Reshaping a nanobody against an Arc family DNA-binding protein

A lone tryptophan stands out among the aliphatic and charged side chains of a largely helical site on our target, an Arc family DNA-binding protein from Gluconobacter.

Target sequence: MADEDRYTRITLRIPKELTALLKAAADDSSHSMNAEIVQRLEQSFHNDAFIEVNDDMAEVNLTLAMDMFEWKKEILDSVENDPAATEIEKAIASHEFDKAQRHMRSLFSAVRLSAPLKAELAKRKIR

Starting nanobody binder: QVQLVESGGGLVQPGRSLRLSCAASGYRVSRFEHAWYRQAPGKQRELVASIYGFGRTNYADSVKGRFTISRDNGKNTVYLQMNSLKPEDTAVYYCNVADGLYWGQGTQVTVSS

Co-folded model of the target and the binder:
Amino acid sequence: MADEDRYTRITLRIPKELTALLKAAADDSSHSMNAEIVQRLEQSFHNDAFIEVNDDMAEVNLTLAMDMFEWKKEILDSVENDPAATEIEKAIASHEFDKAQRHMRSLFSAVRLSAPLKAELAKRKIR
Amino acid sequence: QVQLVESGGGLVQPGRSLRLSCAASGYRVSRFEHAWYRQAPGKQRELVASIYGFGRTNYADSVKGRFTISRDNGKNTVYLQMNSLKPEDTAVYYCNVADGLYWGQGTQVTVSS
């Protein structure tokens, strides 16, 4: 009774080619077919919790975002130090900076840092 | 008060040119990012061209080589030169600053025989 509450029985139709692949993988892992399928389904749901990133493209995109962030920081500093700048212009510059910073941080959190990228971040003094 | 006013739209034949103007007031255009977007009936608004504070530009693939974004800091105005117009360029064109912080009201461009 209690053990049956943990498990659901379902019937699936699976293409023959995929069944053969599952069988081969189960044999390689010393799993039953059911164990192999359950493990792959669990892994699939864990993988859904992560953003899929091409490491090379992700590093390029992060580098471009860091360049944009530094540009917007220079503009913000220039506007804040400009005696002729209006409060509206300071707000526009702050908005552009905040957007660039959020974009860079979103890419940073999704990317596993390589040694070259870590060195580049240290050189730019980005925190 | 920030205001962006688009002008220069109209009805033109395919292959002709138009120049759109975005006159800005309330701030100086020179340091900030501006863009032109367009929206055709029943479609989502799409980026057409951007110009950054240093004058660097970016274009949608569909308009590369035909459209040119530019800026006149003395007139506080952003331009979109549209050459070799096609029927698929028919849309309301919008100017903005700071990637959507402020928008103009739009100007209609219609390319038809």
């Amino acid at each position: 009774m209690a053990d049956e509450d943990r498990y659901t029985r379902i019937t699936l139709r699976i293409p023959k080619e995929l069944t053969a692949l599952l069988k081969a993988a189960a044999d390689d892992s010393s799993h039953s077919m059911n164990a192999e399928i359950v493990q792959r389904l669990e892994q699939s749901f864990h993988n859904d919790a992560f953003i899929e990133v091409n490491d090379d493209m992700a590093e390029v995109n992060l580098t471009l975002a860091m360049d944009m962030f530094e540009w917007k920081k220079e503009i913000l500093d220039s506007v804040e130090n400009d005696p002729a700048a209006t409060e509206i212009e300071k707000a526009i510059a702050s908005h552009e900076f905040d957007k660039a910073q959020r974009h860079m941080r979103s890419l940073f959190s999704a990317v596993r840092l390589s040694a070259p990228l870590k060195a580049e971040l240290a050189k730019r003094k980005i925190r | 008060q920030v205001q962006l006013v688009e002008s220069g739209g109209g009805l033109v034949q395919p292959g002709r040119s138009l120049r759109l103007s975005c006159a800005a007031s309330g701030y100086r255009v020179s340091r900030f990012e501006h863009a032109w977007y367009r929206q055709a009936p029943g479609k989502q608004r799409e980026l057409v061209a951007s110009i950054y504070g240093f004058g660097r530009t970016n274009y949608a693939d569909s308009v590369k080589g035909r459209f040119t974004i530019s800026r006149d800091n003395g007139k506080n105005t952003v331009y979109l030169q549209m050459n070799s117009l096609k029927p698929e360029d028919t849309a309301v064109y919008y100017c903005n600053v700071a990637d959507g912080l402020y928008w103009g009201q739009g100007t209609q461009v219609t390319v038809s025989s």

Every structure and binding outcome here is a computer prediction, not a measurement. Residues are numbered sequentially along each chain, and each step mutates the running best, initially the starting nanobody.

1. Assume E33D+Y52D is introduced. Is binding predicted to drop? Result: No, it is predicted to rise, and both mutations carry forward. In CDR1, the shorter Asp33 keeps the salt bridge to target Lys72 and settles against target Glu96 despite their like charges. In CDR2, Asp52 largely lets go of target Met68. Either mutation could be responsible.

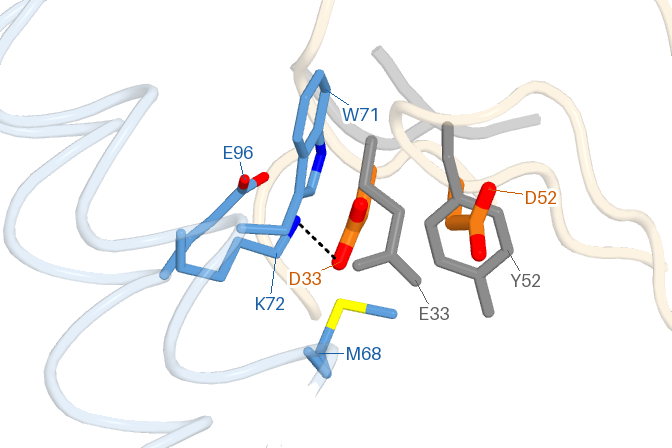
E33D+Y52D, with old side chains gray, new ones orange, and target Met68, Trp71, Lys72 and Glu96 blue. Dashes in these pictures mark polar contacts in a single prediction; the discussion ignores those that don't recur across predictions.

2. How does predicted affinity change with L101I? Result: It falls, so Leu101 stays. This CDR3 leucine rests against target Ile92 and His95, whereas isoleucine reaches only His95. The two are similarly hydrophobic, so shape probably matters here.

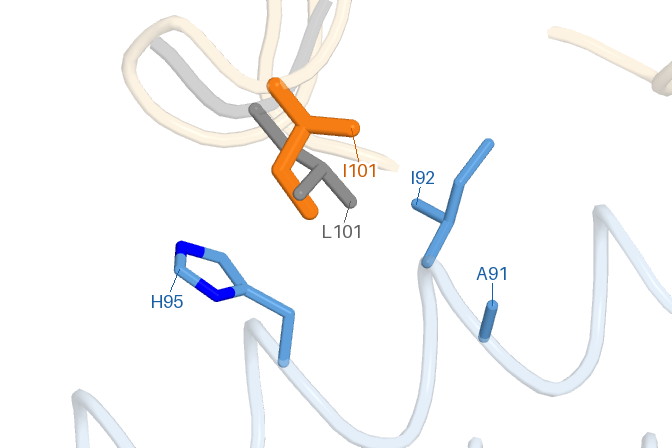
L101I beside target Ala91, Ile92 and His95.

3. Compared with the running best, does D33Y+F54I improve binding? Result: No, predicted binding declines sharply, and the pair is dropped. Neutral Tyr33 forfeits the salt bridge to target Lys72, while Ile54 in CDR2 still touches target Trp71. The lost charge pair is the likelier cause.

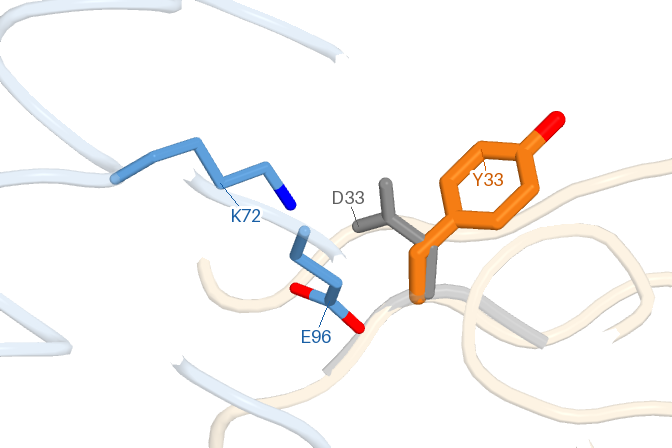
D33Y beside target Lys72 and Glu96.

4. What does R31T+F32K do to binding? Result: It severely impairs predicted binding and is discarded. Beforehand, CDR1's Arg31 touches target Ile75, and Phe32 lies across target Ile92, Ala93 and Glu96. The mutant cannot be placed reliably, so we can only infer that lysine's charge suits this largely hydrophobic patch poorly.

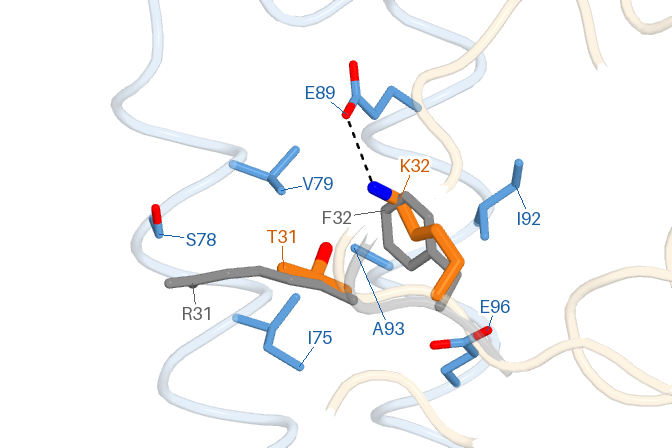
R31T+F32K with target residues including Ile75, Ile92, Ala93 and Glu96.

5. What is F54R likely to do to binding? Result: Enhance it, by prediction, so Arg54 joins the running best. Like phenylalanine, it leans on target Trp71, but it adds a salt bridge to target Asp67. A long, positive side chain seems to suit an aromatic ring with an acid nearby.

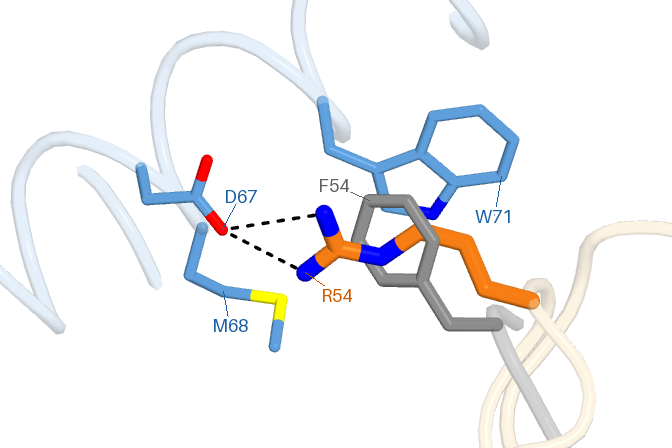
F54R beside target Asp67, Met68 and Trp71.

6. Should Y27T+A98T go into the affinity-maturation round? Result: No; it greatly undermines predicted binding. In CDR1, Thr27 hydrogen-bonds to target Glu89 but loses tyrosine's contact with target Ile92, and neighbouring Arg28 loses its hold on Glu89. In CDR3, Thr98 gains contact with Ile92 and a hydrogen bond to target Glu96, apparently without compensating.

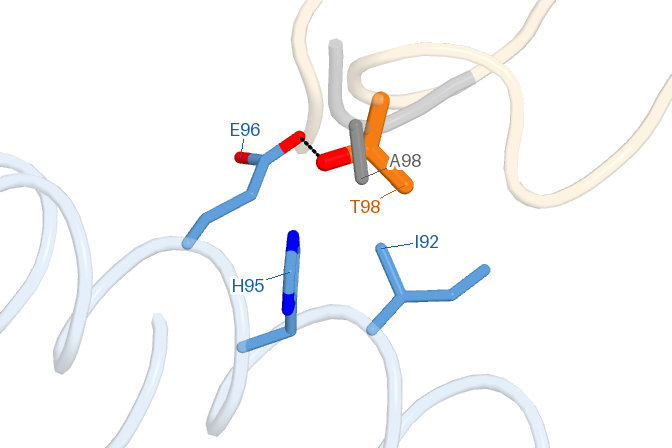
A98T beside target Ile92, His95 and Glu96.

7. Assume G26T+R31L is introduced in CDR1. Is binding predicted to drop? Result: No, it is predicted to rise, and both mutations carry forward. Thr26 keeps glycine's backbone hydrogen bond to target Thr86 and adds contact with target Ile88. Leu31 gives up arginine's hydrogen bond to target Ser78 but stays against target Ile75. Better hydrophobic fit at either position could explain the gain.

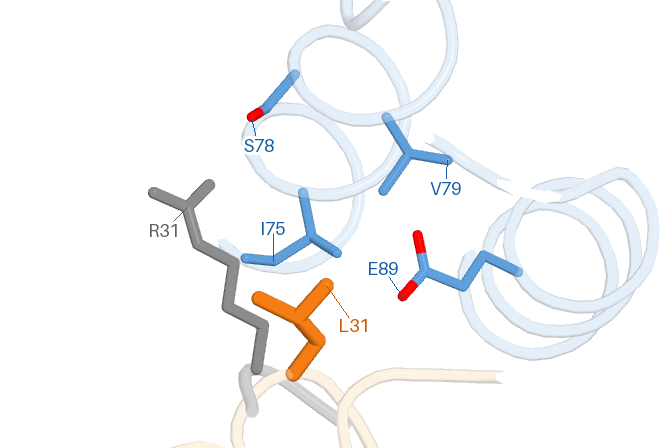
R31L beside target Ile75, Ser78, Val79 and Glu89.

8. How does predicted affinity change with R54N+D99E? Result: It falls, and neither mutation is kept. Asn54 still meets target Trp71 but loses the salt bridge to target Asp67. In CDR3, Glu99 pairs with target Lys99 as aspartate does, so suspicion falls on the missing positive charge.

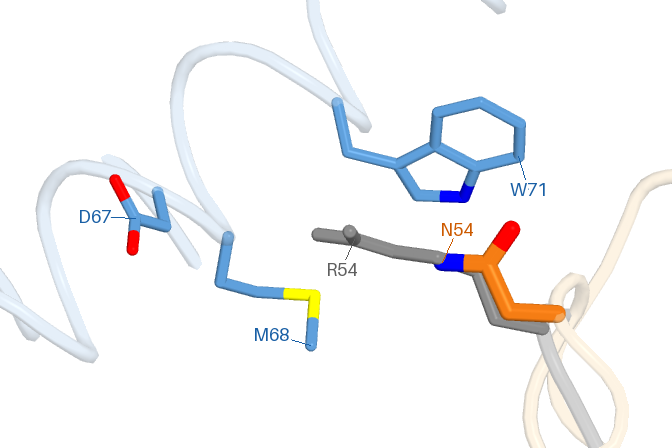
R54N beside target Asp67, Met68 and Trp71.

9. Compared with the running best, does L101Y+Y102G improve binding? Result: No, predicted binding is on a par, and the running best stands. In CDR3, Tyr101 keeps leucine's contacts with target Ile92 and His95 and adds Ala91, while Gly102 gives up target Ile88 and Ile92. The gain may offset the loss.

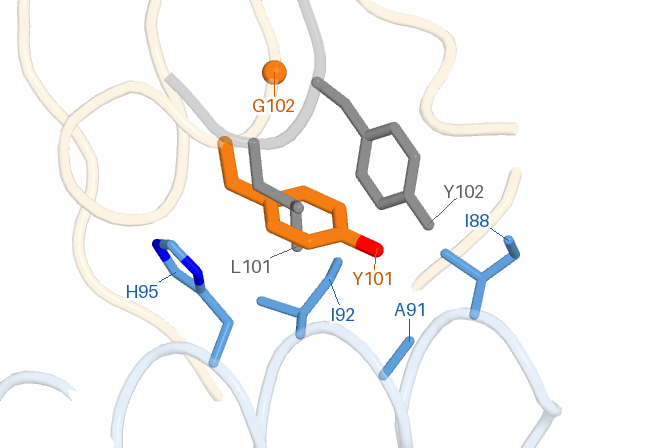
L101Y+Y102G beside target Ile88, Ala91, Ile92 and His95.

10. What does R28D do to binding? Result: It impairs predicted binding, so Arg28 stays in CDR1. The backbone hydrogen bond to target Glu89 survives, but the salt bridges to target Asp82 and Glu89 vanish. This acidic patch appears to prefer a positive partner.

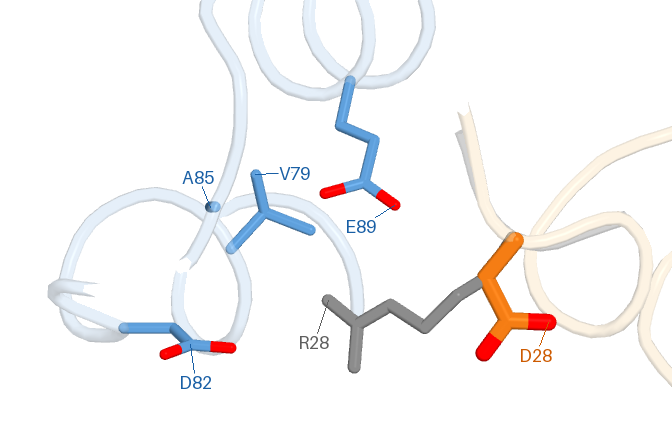
R28D beside target Val79, Asp82, Ala85 and Glu89.

11. What is A98F+Y102M likely to do to binding? Result: Diminish it greatly, by prediction, so both are dropped. Phe98 touches target His95 but loses alanine's backbone hydrogen bond there and its contact with target Glu96. Met102 slips away from target Ile88 and Ile92. Crowding by Phe98 is plausible, though not isolated.

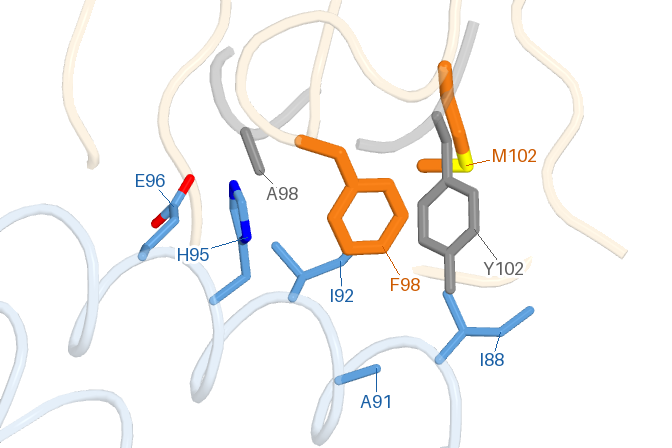
A98F+Y102M with target residues including Ile88, Ile92, His95 and Glu96.

12. Should F32I+D52W go into the affinity-maturation round? Result: No; it strongly undermines predicted binding. Ile32 retains target Ile92 and Glu96 but lacks phenylalanine's reach to Ile75, Glu89 and Ala93. Trp52 gains contact with target Met68, while binder Arg54 switches its salt bridge from target Asp67 to Glu74. Either disturbance could be costly.

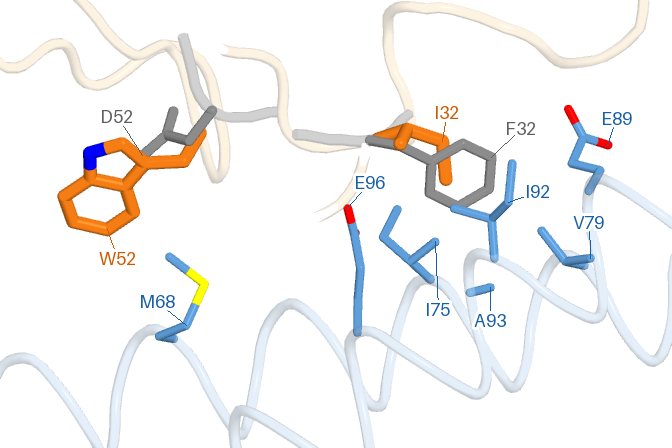
F32I+D52W with target residues including Met68, Ile75, Ile92 and Ala93.

13. Assume R54V+L101N is introduced. Is binding predicted to drop? Result: Yes, steeply, and neither is kept. Val54 touches target Trp71 but cannot pair with Asp67. Polar Asn101 hydrogen-bonds to target His95 yet loses Ile92. Both losses echo earlier steps and may add up.

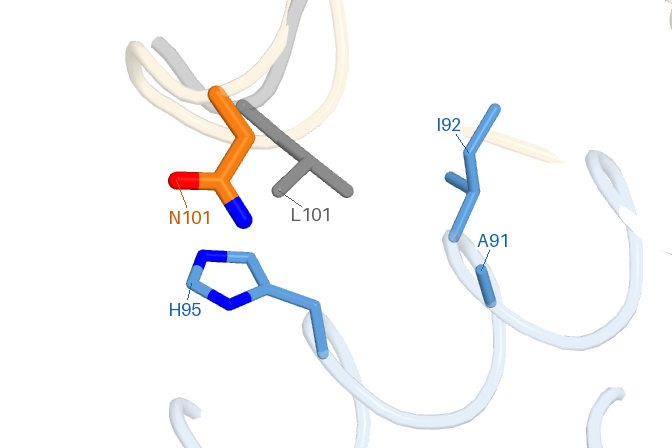
L101N beside target Ala91, Ile92 and His95.

14. How does predicted affinity change with Y27F+Y102D? Result: It falls, so both tyrosines stay. Phe27, lacking the hydroxyl, keeps target Glu89 and Ile92 but loses Ile88. Asp102 holds neither of those isoleucines. Uncovering this hydrophobic surface probably accounts for the decline.

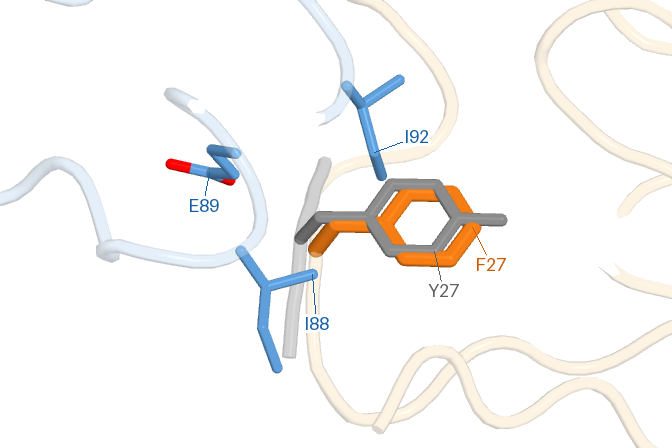
Y27F beside target Ile88, Glu89 and Ile92.

15. Compared with the running best, does L31H+L101A improve binding? Result: No, predicted binding declines sharply, and the pair is discarded. His31 still meets target Ile75, though binder Phe32 no longer does. Small Ala101 keeps target His95 but falls short of Ile92. Weaker hydrophobic contact in both loops may contribute.

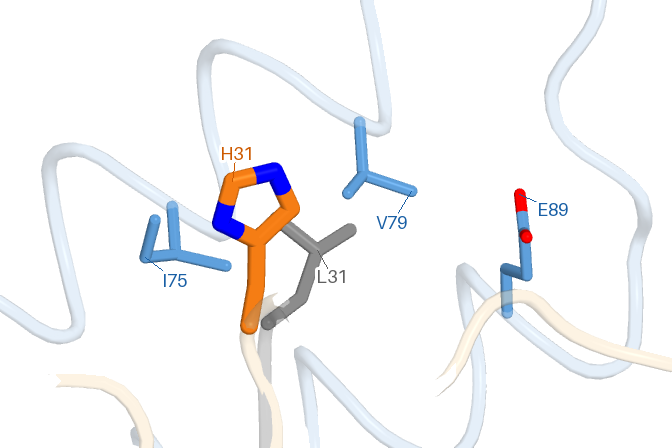
L31H beside target Ile75, Val79 and Glu89.

16. What does D52V+R54K do to binding? Result: It leaves predicted binding about unchanged, and the running best stands. Val52 gains contact with target Met68, while Lys54 stays on target Trp71 without bridging to Asp67. Perhaps the retained positive charge suffices, or perhaps valine compensates.

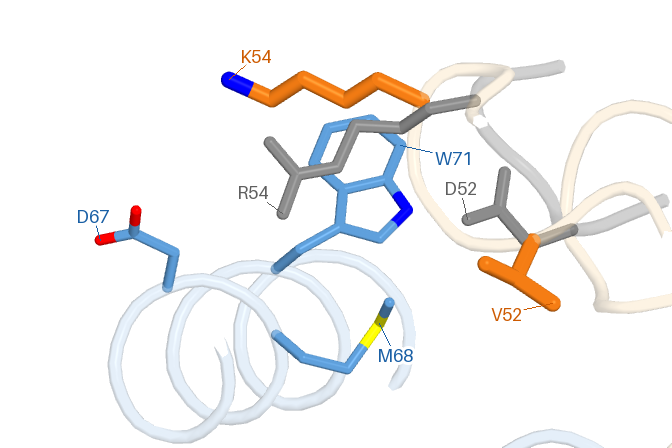
D52V+R54K beside target Asp67, Met68 and Trp71.

17. What is A98S likely to do to binding? Result: Little or nothing, by prediction, so Ala98 stays. Serine preserves the backbone hydrogen bond to target His95 and the contact with target Glu96, presumably because it is nearly as small as alanine.

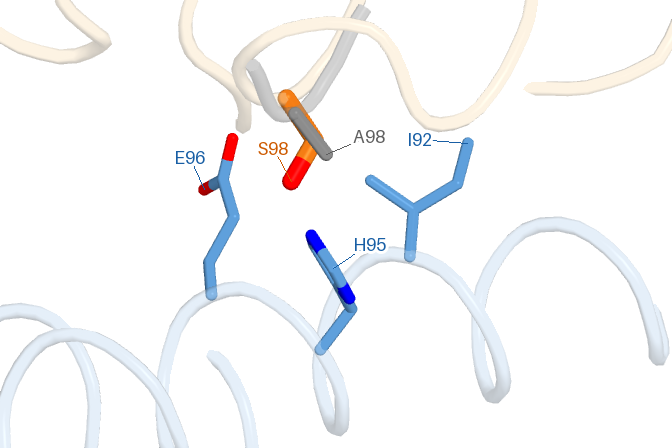
A98S beside target Ile92, His95 and Glu96.

18. Should L31R+A98H go into the affinity-maturation round? Result: No; it greatly undermines predicted binding. Arg31 touches target Ile75 as leucine does. His98 lies against target His95, Glu96 and Lys99 but loses the backbone hydrogen bond to His95. Bulk again looks unwelcome, although the returning arginine may share the blame.

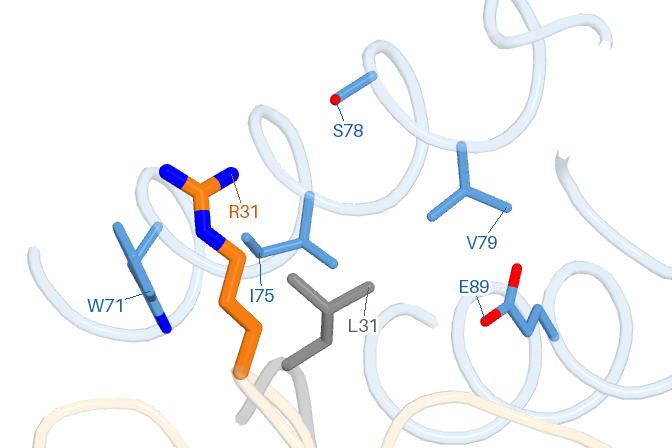
L31R with target residues including Ile75, Ser78 and Val79.

The overall best design comes from step 7 and carries G26T+R31L+E33D+Y52D+F54R. It is predicted to bind far better than the start, with a confidently modelled interface.

Final sequence: QVQLVESGGGLVQPGRSLRLSCAASTYRVSLFDHAWYRQAPGKQRELVASIDGRGRTNYADSVKGRFTISRDNGKNTVYLQMNSLKPEDTAVYYCNVADGLYWGQGTQVTVSS

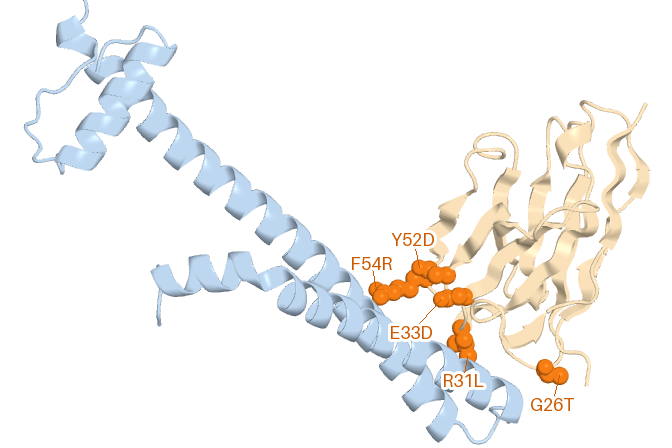
The final complex, with the target pale blue, the binder pale orange and side chains that differ from the start as orange spheres.

So what does this target want? The predictions favor hydrophobic cover for its Ile75, Ile88 and Ile92, supplied by the binder's aromatic Tyr27, Phe32 and Tyr102 together with Thr26, Leu31 and Leu101. Binder position 101 does best when it reaches target Ile92, as leucine and tyrosine do, and losing Tyr102 is tolerated only alongside Tyr101 in these steps.

Around that patch, the predictions favor complementary charges: binder Arg28 for target Asp82 and Glu89, binder Asp33 for target Lys72, and a long, positive residue at binder position 54 for target Asp67 and Trp71. Binder Asp99 pairs with target Lys99, though no step removes that charge. Binder position 98 fares best with alanine or serine.

On the binder, the predictions argue against bulk at position 98, replacing Phe32, shortening Leu101 and removing the charges at positions 28, 33 and 54. Much of this evidence comes from paired mutations, so the firmest lessons are those tested singly, at positions 28, 54 and 101.